# An antibody Fv against a viral type-2 restriction enzyme

A lone tyrosine, the only one in the target sequence, sits on a helix among lysine, arginine and glutamate neighbors. The site around it also takes in a second, highly charged helix and both ends of the chain. The target is a viral type-2 restriction enzyme, or possibly one domain of it, and the binder is an antibody Fv.

Target sequence: MVKTMTIDEAAKYLRENGVKISKETLSDGIQAEKLPFGVCIETGRSRVFMIFKRLVDKWLEEREEL

Starting design: VH: QVQLQESGPGLVKPSETLSLTCTVSGGGRDINYRSYGWIRQPPGKGLEWIGSIDYEGNPSYNPSLKSRVTISVDTSKNQFSLKMNSMTAADTAVYYCARLRVIRSDYDPGKTSAVFRYWGQGTLVTVSS VL: QSALTQPPSVSGAPGQRVAISCTGSSANIGATNLVHWYQQLPRTAPKLLIYGNDERPSGVPDRFSGSQSGTSASLVITGLQPEDEADYFCQSHDTSLNAHVFGTGTKVTVL

Structure prediction before any mutation:
């Protein structure tokens, strides 16, 4: 099963693990394709985000070496 | 690489207070924005979580110990500390500090699990009269 | 008192497969309670081996694997090597205690 997170959930999860990021920065980063764990679908004046928890976890593990 | 090093007395008298410090170094990391914990291991025995402090400075403690344990952070020194009151012979153990990774369940994101990702080398504390 | 039970010891010859069980309850192992595993070599600190039931951190060989089913978890070592001789501990969060709990520990002996 593919598990997704909301922007609010992902931002909190990232901060709990030492990534200083605002919800706005997270949203913009996904939309600009600078963060590899989510996609942004623009629908007129709205943005829809899908953030994949397994990809967040993998990204966090890669960052533990920093 | 992040490194953690425990420091403090190796010998504590019964009824006295243990005071340990963990110094976080390496990797160029500020101690802020991370979670840390204390774990102990009596000689030849298993591991017991003592308590943790989260990235916002909120502590949590093992219920069996919480009446006598305090964990705090000194960000200016990149250190966090353990104080444990009323020590007895049963508290003789190797004391480890660790940096945590917080993991949440896929099925209940409100539930928190701690992973003790990096450990100090441990310091033996003996409680003896 | 440990909330998670492990066999005290298991053994295998070099190249063999060993499995270590970690038995808990619905309060500490299940769909929402993740299990983590640590290796402790003699006179050293524990080292993270498996997290989140089945994930390997960077640097852990793929001969180590974890799984969870019901109220139990399992660590499997394939291709057993002499350097795998160590104590192994599982760990989870217990929701009724609101505490992190460790298993009783398993000594792996390489014959």

All structures here are modeled, so every effect on binding is a prediction rather than a measurement. Numbering is sequential along each chain, not an antibody scheme. Binder residues carry VH or VL, and unprefixed residues belong to the target. Each variant is built on the running best and compared with it. That is initially the starting design, which has no reliable pose.

## CDR-H3 and the Tyr13 helix

For the variant with VH p.Arg101Asp and VL p.Ser58Arg, the predicted binding affinity declines. The swaps reverse a charge in CDR-H3 and add one in CDR-L2. Neither design docks convincingly, so contacts cannot explain the decline, and both swaps are dropped.

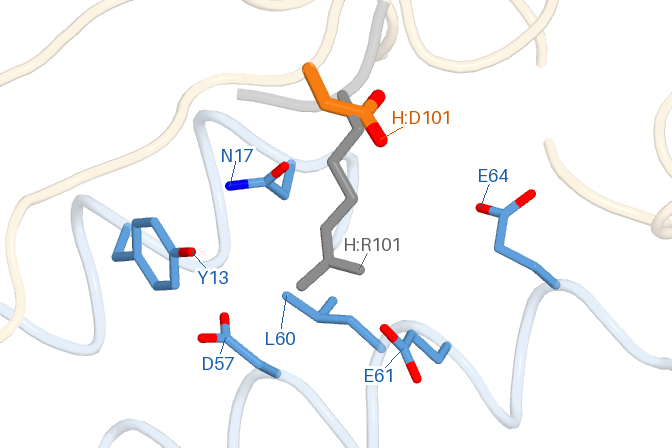
VH p.Arg101Asp near target Asp57, Glu61 and Glu64, with the old side chain gray, the new one orange and target residues blue. In every panel, a dashed line is a polar contact in that particular model; some don't hold up in repeat predictions, and the text doesn't count them.

VH p.Arg104Trp appears to improve predicted binding greatly. A defined pose emerges, with the tryptophan lying against Met5, Glu9, Lys12, Tyr13 and Glu16. It hydrogen bonds to Glu16, and its backbone bonds to Lys53. In this still unsettled design, a broad ring covering the tyrosine and nearby side-chain carbons plausibly helps seat the loop. This variant becomes the running best.

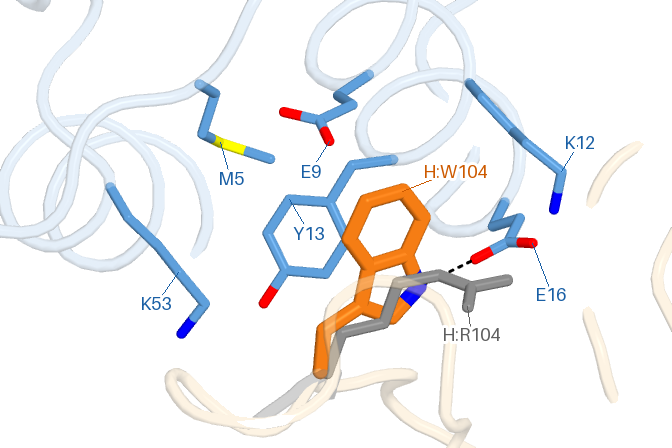
VH p.Arg104Trp with target Met5, Glu9, Lys12, Tyr13, Glu16 and Lys53.

Next door, the VH p.Ile103Val variant is predicted to bind about the same. Isoleucine only grazes Tyr13, Lys53 and Asp57, and the shorter valine still grazes the first two, so the missing carbon probably contributes little. VH Arg101 gains a hydrogen bond to Tyr13, while bonds to Glu61 and Glu64 disappear elsewhere. Isoleucine stays.

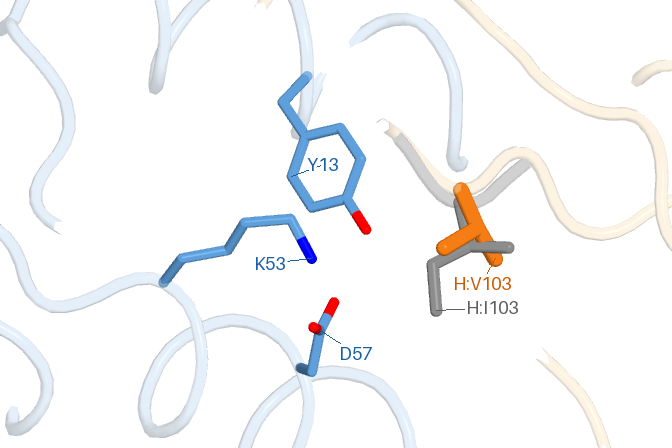
VH p.Ile103Val with target Tyr13, Lys53 and Asp57.

## From the Gly18 loop to the acidic C-terminal stretch

Carrying VH p.Tyr33Ala, the binder is predicted to bind better than the running best. This CDR-H1 tyrosine rests on Lys20 and makes a backbone-to-backbone hydrogen bond with Gly18, whereas alanine merely brushes Arg15 and Gly18. These local losses do not explain a gain. VH Arg101 now packs against Glu64, so removing the ring may let the Fv settle differently. The alanine is carried forward.

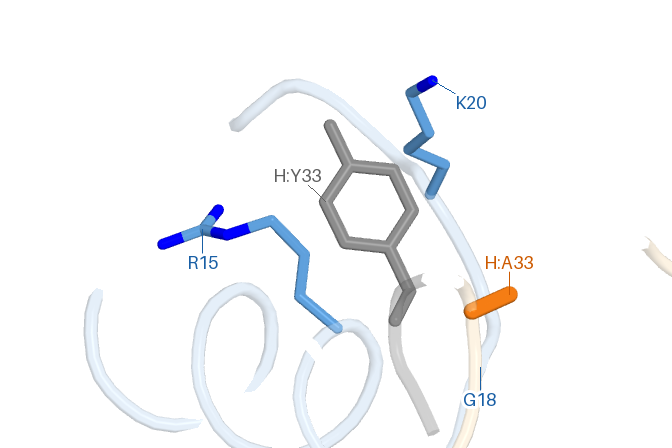
VH p.Tyr33Ala with target Arg15, Gly18 and Lys20.

Together, VH p.Arg101Thr and VH p.Arg117Lys seem to hurt predicted binding badly. In the running best, VH Arg101 forms salt bridges with Asp57 and Glu61, VH Arg117 also pairs with Glu61, and both lean on Glu64. The variant has no dependable pose. Threonine removes a charge, and lysine keeps one but lacks arginine's flat, multi-donor tip. Either could matter on this acidic surface, and neither swap is kept.

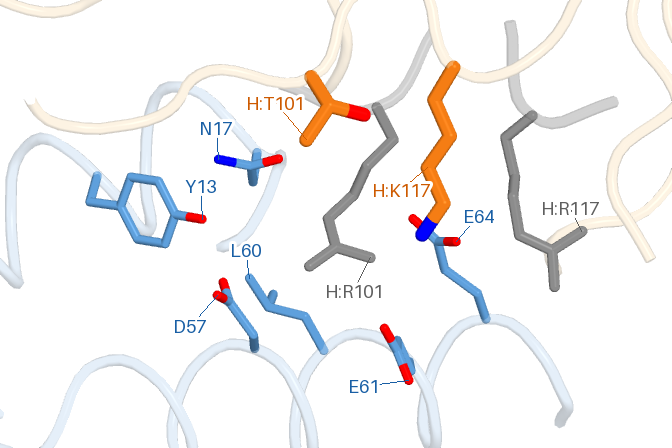
VH p.Arg101Thr and VH p.Arg117Lys with target Asp57, Leu60, Glu61 and Glu64.

For the variant combining VH p.Asp106Gly and VH p.Arg117Gln, the computed affinity falls sharply. VH Asp106 ordinarily pairs with Lys53, packs against Lys3 and hydrogen bonds to it through the backbone. Glutamine, being neutral, cannot replace the salt bridge from VH Arg117 to Glu61. The pose becomes unreliable, but with two separate patches disturbed, the loss cannot be pinned on either. Both swaps are discarded.

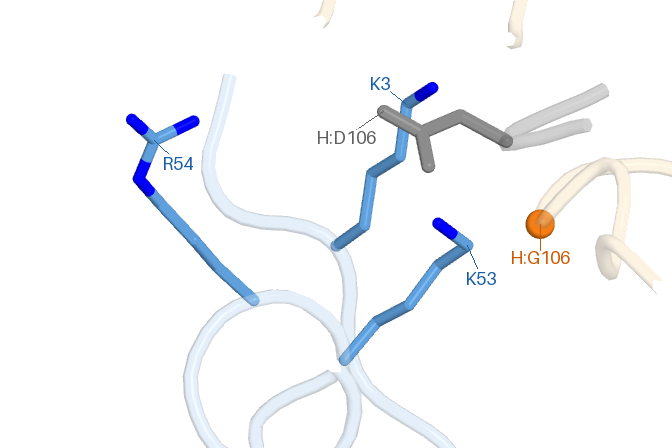
VH p.Asp106Gly with target Lys3, Lys53 and Arg54.

VH p.Arg99Tyr appears to impair modeled binding. At the base of CDR-H3, the arginine holds Glu64 through a salt bridge and a hydrogen bond to its backbone. Tyrosine still packs and hydrogen bonds there, but offers no charge. VH Arg117 picks up a salt bridge to Glu64, while VH Arg101 loses its bridge to Glu61 and VL Glu55 comes close to the like-charged Asp57. The arginines seem to work as a network that one swap can upset, and VH Arg99 stays.

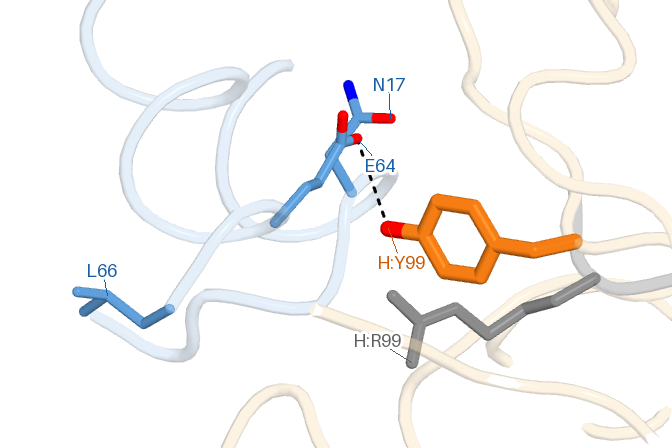
VH p.Arg99Tyr with target Asn17, Glu64 and Leu66.

As for the variant with VH p.Arg34Gln and VL p.Glu55Asp, it is predicted to bind the target worse. VH Arg34 packs on Asn17 and bridges to Glu64, whereas glutamine makes only glancing contact with Asn17 and Gly18. VH Arg99 and VH Arg101 also lose contacts with Glu64. The shorter VL acid keeps its salt bridge to Arg54. Most of the visible change is on the VH side, but the two effects are not separated, and neither swap is retained.

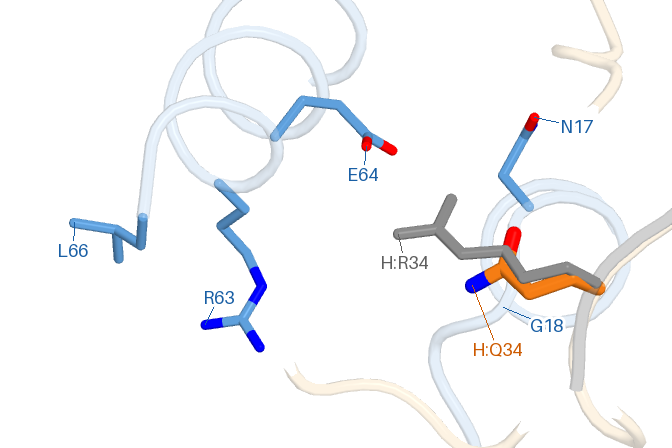
VH p.Arg34Gln with target Asn17, Gly18 and Glu64.

## CDR-H3 between Lys3 and Glu61

Carrying VH p.Asp106Gly alone, the binder is predicted to bind far worse than the running best. Glycine hardly reaches Lys3 or Lys53, and the aspartate's packing, backbone bond and salt bridge all go. Contacts with Glu64 thin out too. Removing the side chain may both empty this spot and loosen the loop. The swap is harmful even with VH Arg117 intact, so aspartate stays.

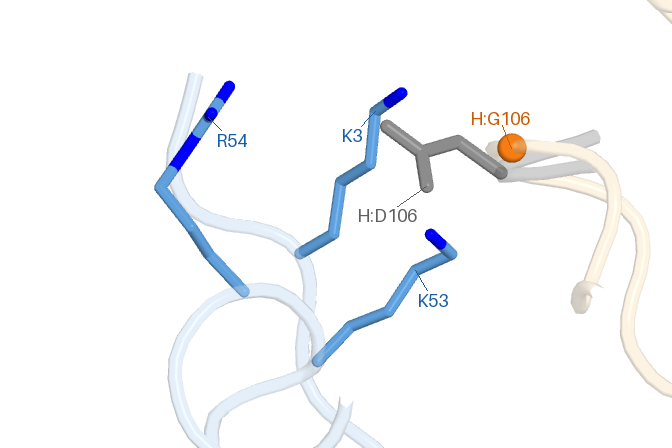
VH p.Asp106Gly with target Lys3, Lys53 and Arg54.

The pairing of VH p.Pro109Leu and VL p.Glu55Leu seems to help predicted binding. Proline makes no lasting contact, but leucine at VH 109 nestles against Lys3, Glu9 and Lys53, whose carbon stems can accommodate a nonpolar partner. The VL leucine gives up the salt bridge to Arg54 and makes no steady contact itself, while VL Tyr51 gains a hydrogen bond to Glu61. The new packing is a plausible cause, as is removing an acid near an acidic helix, but neither swap is tested alone. Both enter the running best.

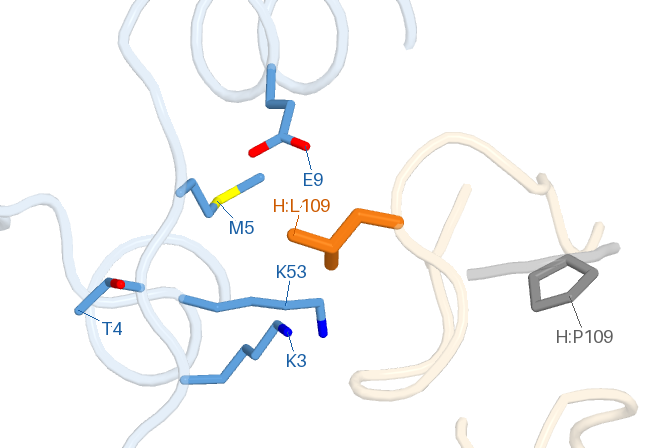
VH p.Pro109Leu with target Lys3, Glu9 and Lys53, the old binder laid onto the new pose.

For the VH p.Arg117His variant, the predicted affinity drops steeply. The arginine bridges to Glu61 and packs on Glu64, and with histidine no trustworthy pose remains. Histidine is shorter and mostly neutral, so it probably cannot serve that acid pair. This single swap shows the position's importance in the model more directly than the paired ones do. Arginine is kept.

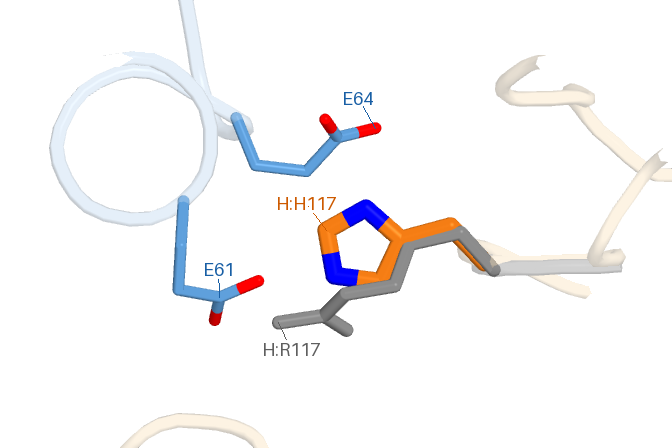
VH p.Arg117His with target Glu61 and Glu64, the variant laid onto the earlier design's pose.

## Around Glu16, Asn17 and Lys53

VH p.Arg34Tyr appears to have little effect on predicted binding. Tyrosine keeps the arginine's packing on Asn17 and Gly18, but loses the Glu64 salt bridge and the hydrogen bonds to the Asn17 and Leu66 backbones. New hydrogen bonds, including VH Tyr118 to Glu64 and VL Ser58 to Glu65, may compensate. The running best is unchanged.

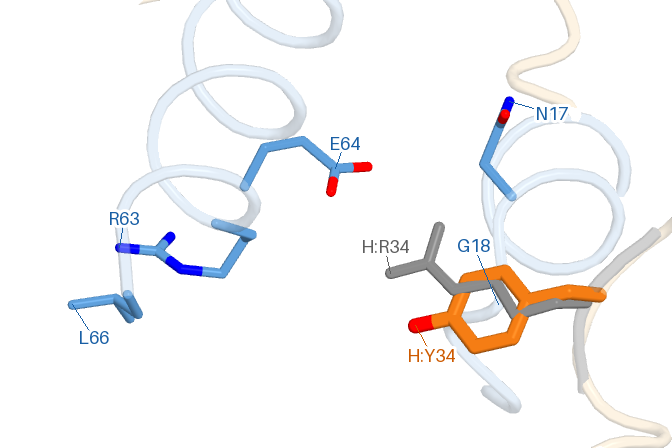
VH p.Arg34Tyr with target Asn17, Gly18, Glu64 and Leu66.

With the VH p.Thr112Lys variant, the model expects about the same binding. Threonine only skims Glu16, while lysine packs against it and forms a salt bridge. The new charge also sits close to Lys12, so attraction and repulsion may cancel. An added salt bridge has to be judged together with its neighbors. Threonine stays.

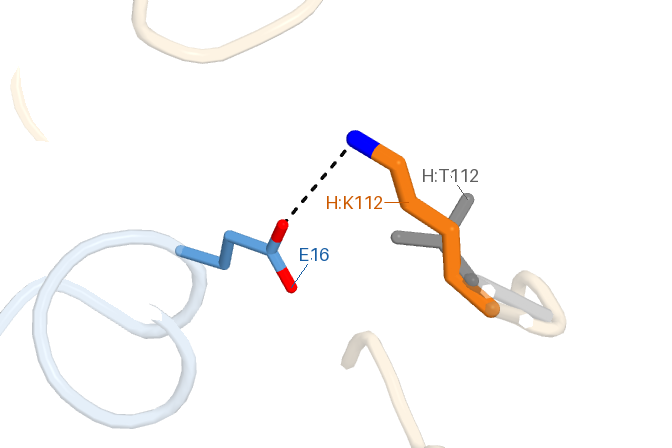
VH p.Thr112Lys with target Glu16.

Carrying VH p.Asp106Leu, the binder is predicted to bind much worse than the running best. The aspartate sits against Lys3 and pairs with Lys53, and the leucine variant has no convincing pose. A bulkier, nonpolar side chain probably suits this spot between lysines poorly, even though leucine is accepted nearby at VH 109. The swap is dropped.

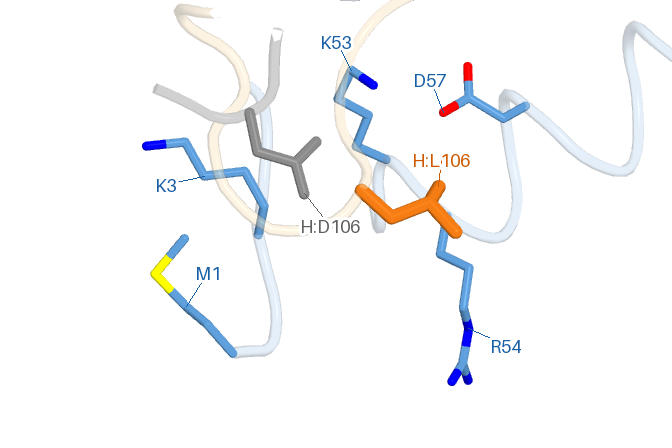
VH p.Asp106Leu with target Lys3, Lys53 and Asp57, the variant laid onto the earlier design's pose.

The VH p.Arg34Phe change seems to do little to predicted binding. Like tyrosine, phenylalanine covers Asn17 and Gly18 without the arginine's polar bonds, and VH Tyr118 and VL Ser58 again gain hydrogen bonds. Covering this loop may therefore matter more than charge, which would also fit the weak contact made by glutamine. Arginine remains.

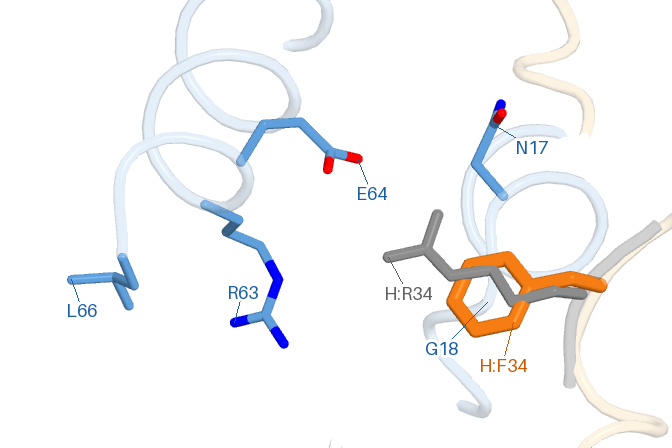
VH p.Arg34Phe with target Asn17, Gly18, Glu64 and Leu66.

For the VH p.Trp104Arg variant, which restores the starting residue, the computed affinity holds steady. Arginine gives up much of the ring's packing and lies near the like-charged Lys12. However, it still rests on Tyr13, keeps the backbone bond to Lys53 and forms a salt bridge with Glu16. VH Asp106 also gains a bridge to Arg54. Tryptophan's large early advantage thus depends on context, perhaps because the swaps adopted since then now support the pose. Tryptophan is retained.

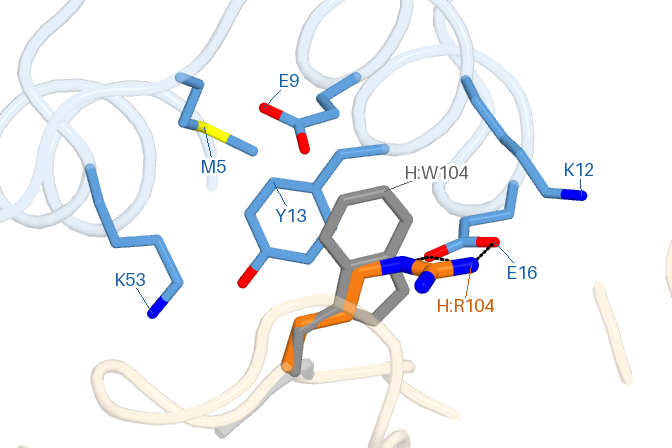
VH p.Trp104Arg with target Lys12, Tyr13, Glu16 and Lys53.

VH p.Asp106Tyr appears to impair predicted binding severely. The aspartate's contacts with Lys3 and Lys53 vanish, and tyrosine finds no steady partner. The salt bridge from VH Asp30 to Lys20 is also lost. The ring is probably too large for this position despite its polar hydroxyl, and it is not adopted.

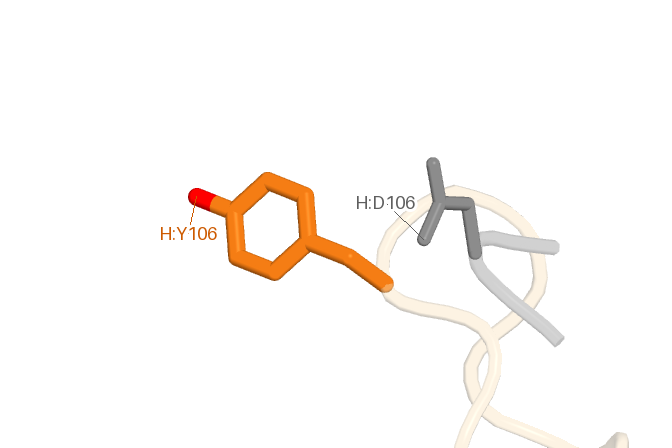
VH p.Asp106Tyr, with the old binder laid onto the new pose and no target residue close enough to be drawn.

In the case of the VH p.Asp106Ser variant, predicted binding is about the same. Serine loses the Lys53 salt bridge but keeps the packing on Lys3, and VH Arg101 gains a hydrogen bond to Tyr13. Set beside glycine, leucine and tyrosine, this suggests that a small polar side chain matters more here than a negative charge. The running best keeps aspartate.

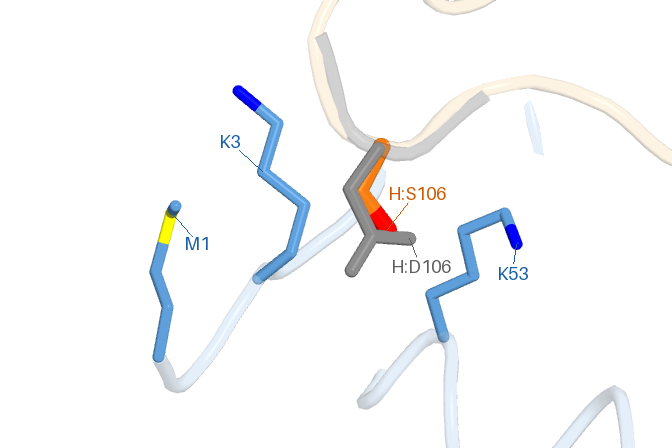
VH p.Asp106Ser with target Met1, Lys3 and Lys53.

## The whole interface

The overall best design carries VH p.Tyr33Ala, VH p.Arg104Trp, VH p.Pro109Leu and VL p.Glu55Leu. It has a confidently modeled interface and is predicted to bind far better than the starting design.

Final design: VH: QVQLQESGPGLVKPSETLSLTCTVSGGGRDINARSYGWIRQPPGKGLEWIGSIDYEGNPSYNPSLKSRVTISVDTSKNQFSLKMNSMTAADTAVYYCARLRVIWSDYDLGKTSAVFRYWGQGTLVTVSS VL: QSALTQPPSVSGAPGQRVAISCTGSSANIGATNLVHWYQQLPRTAPKLLIYGNDLRPSGVPDRFSGSQSGTSASLVITGLQPEDEADYFCQSHDTSLNAHVFGTGTKVTVL

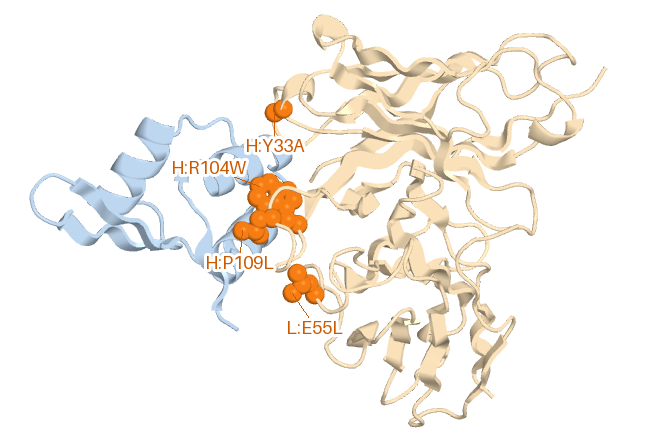
The whole final complex, with the target pale blue, the binder pale orange and the side chains that differ from the start as orange spheres.

The predictions favor a binder that meets Asp57, Glu61 and Glu64 with arginines. VH Arg117 and VH Arg99 each have direct support from a single swap, while VH Arg101 is well connected but is only ever changed alongside another residue. VL Tyr51 and VL Ser58 add hydrogen bonds to Glu61.

On the Tyr13 helix, the models favor a large side chain at VH 104 that rests on the tyrosine and bonds to Glu16. Tryptophan first establishes the pose, though arginine serves equally in the improved design. Near Lys3 and Lys53, they favor aspartate or serine at VH 106, and leucine at VH 109 as tested together with VL Leu55. At the Gly18 loop, they prefer alanine to tyrosine at VH 33, and accept arginine or an aromatic ring at VH 34.

The predictions argue against trading away the arginines at VH 99 and VH 117, and against glycine or bulky side chains at VH 106. They also give no reason to add a lysine at VH 112, where Lys12 lies beside its Glu16 partner.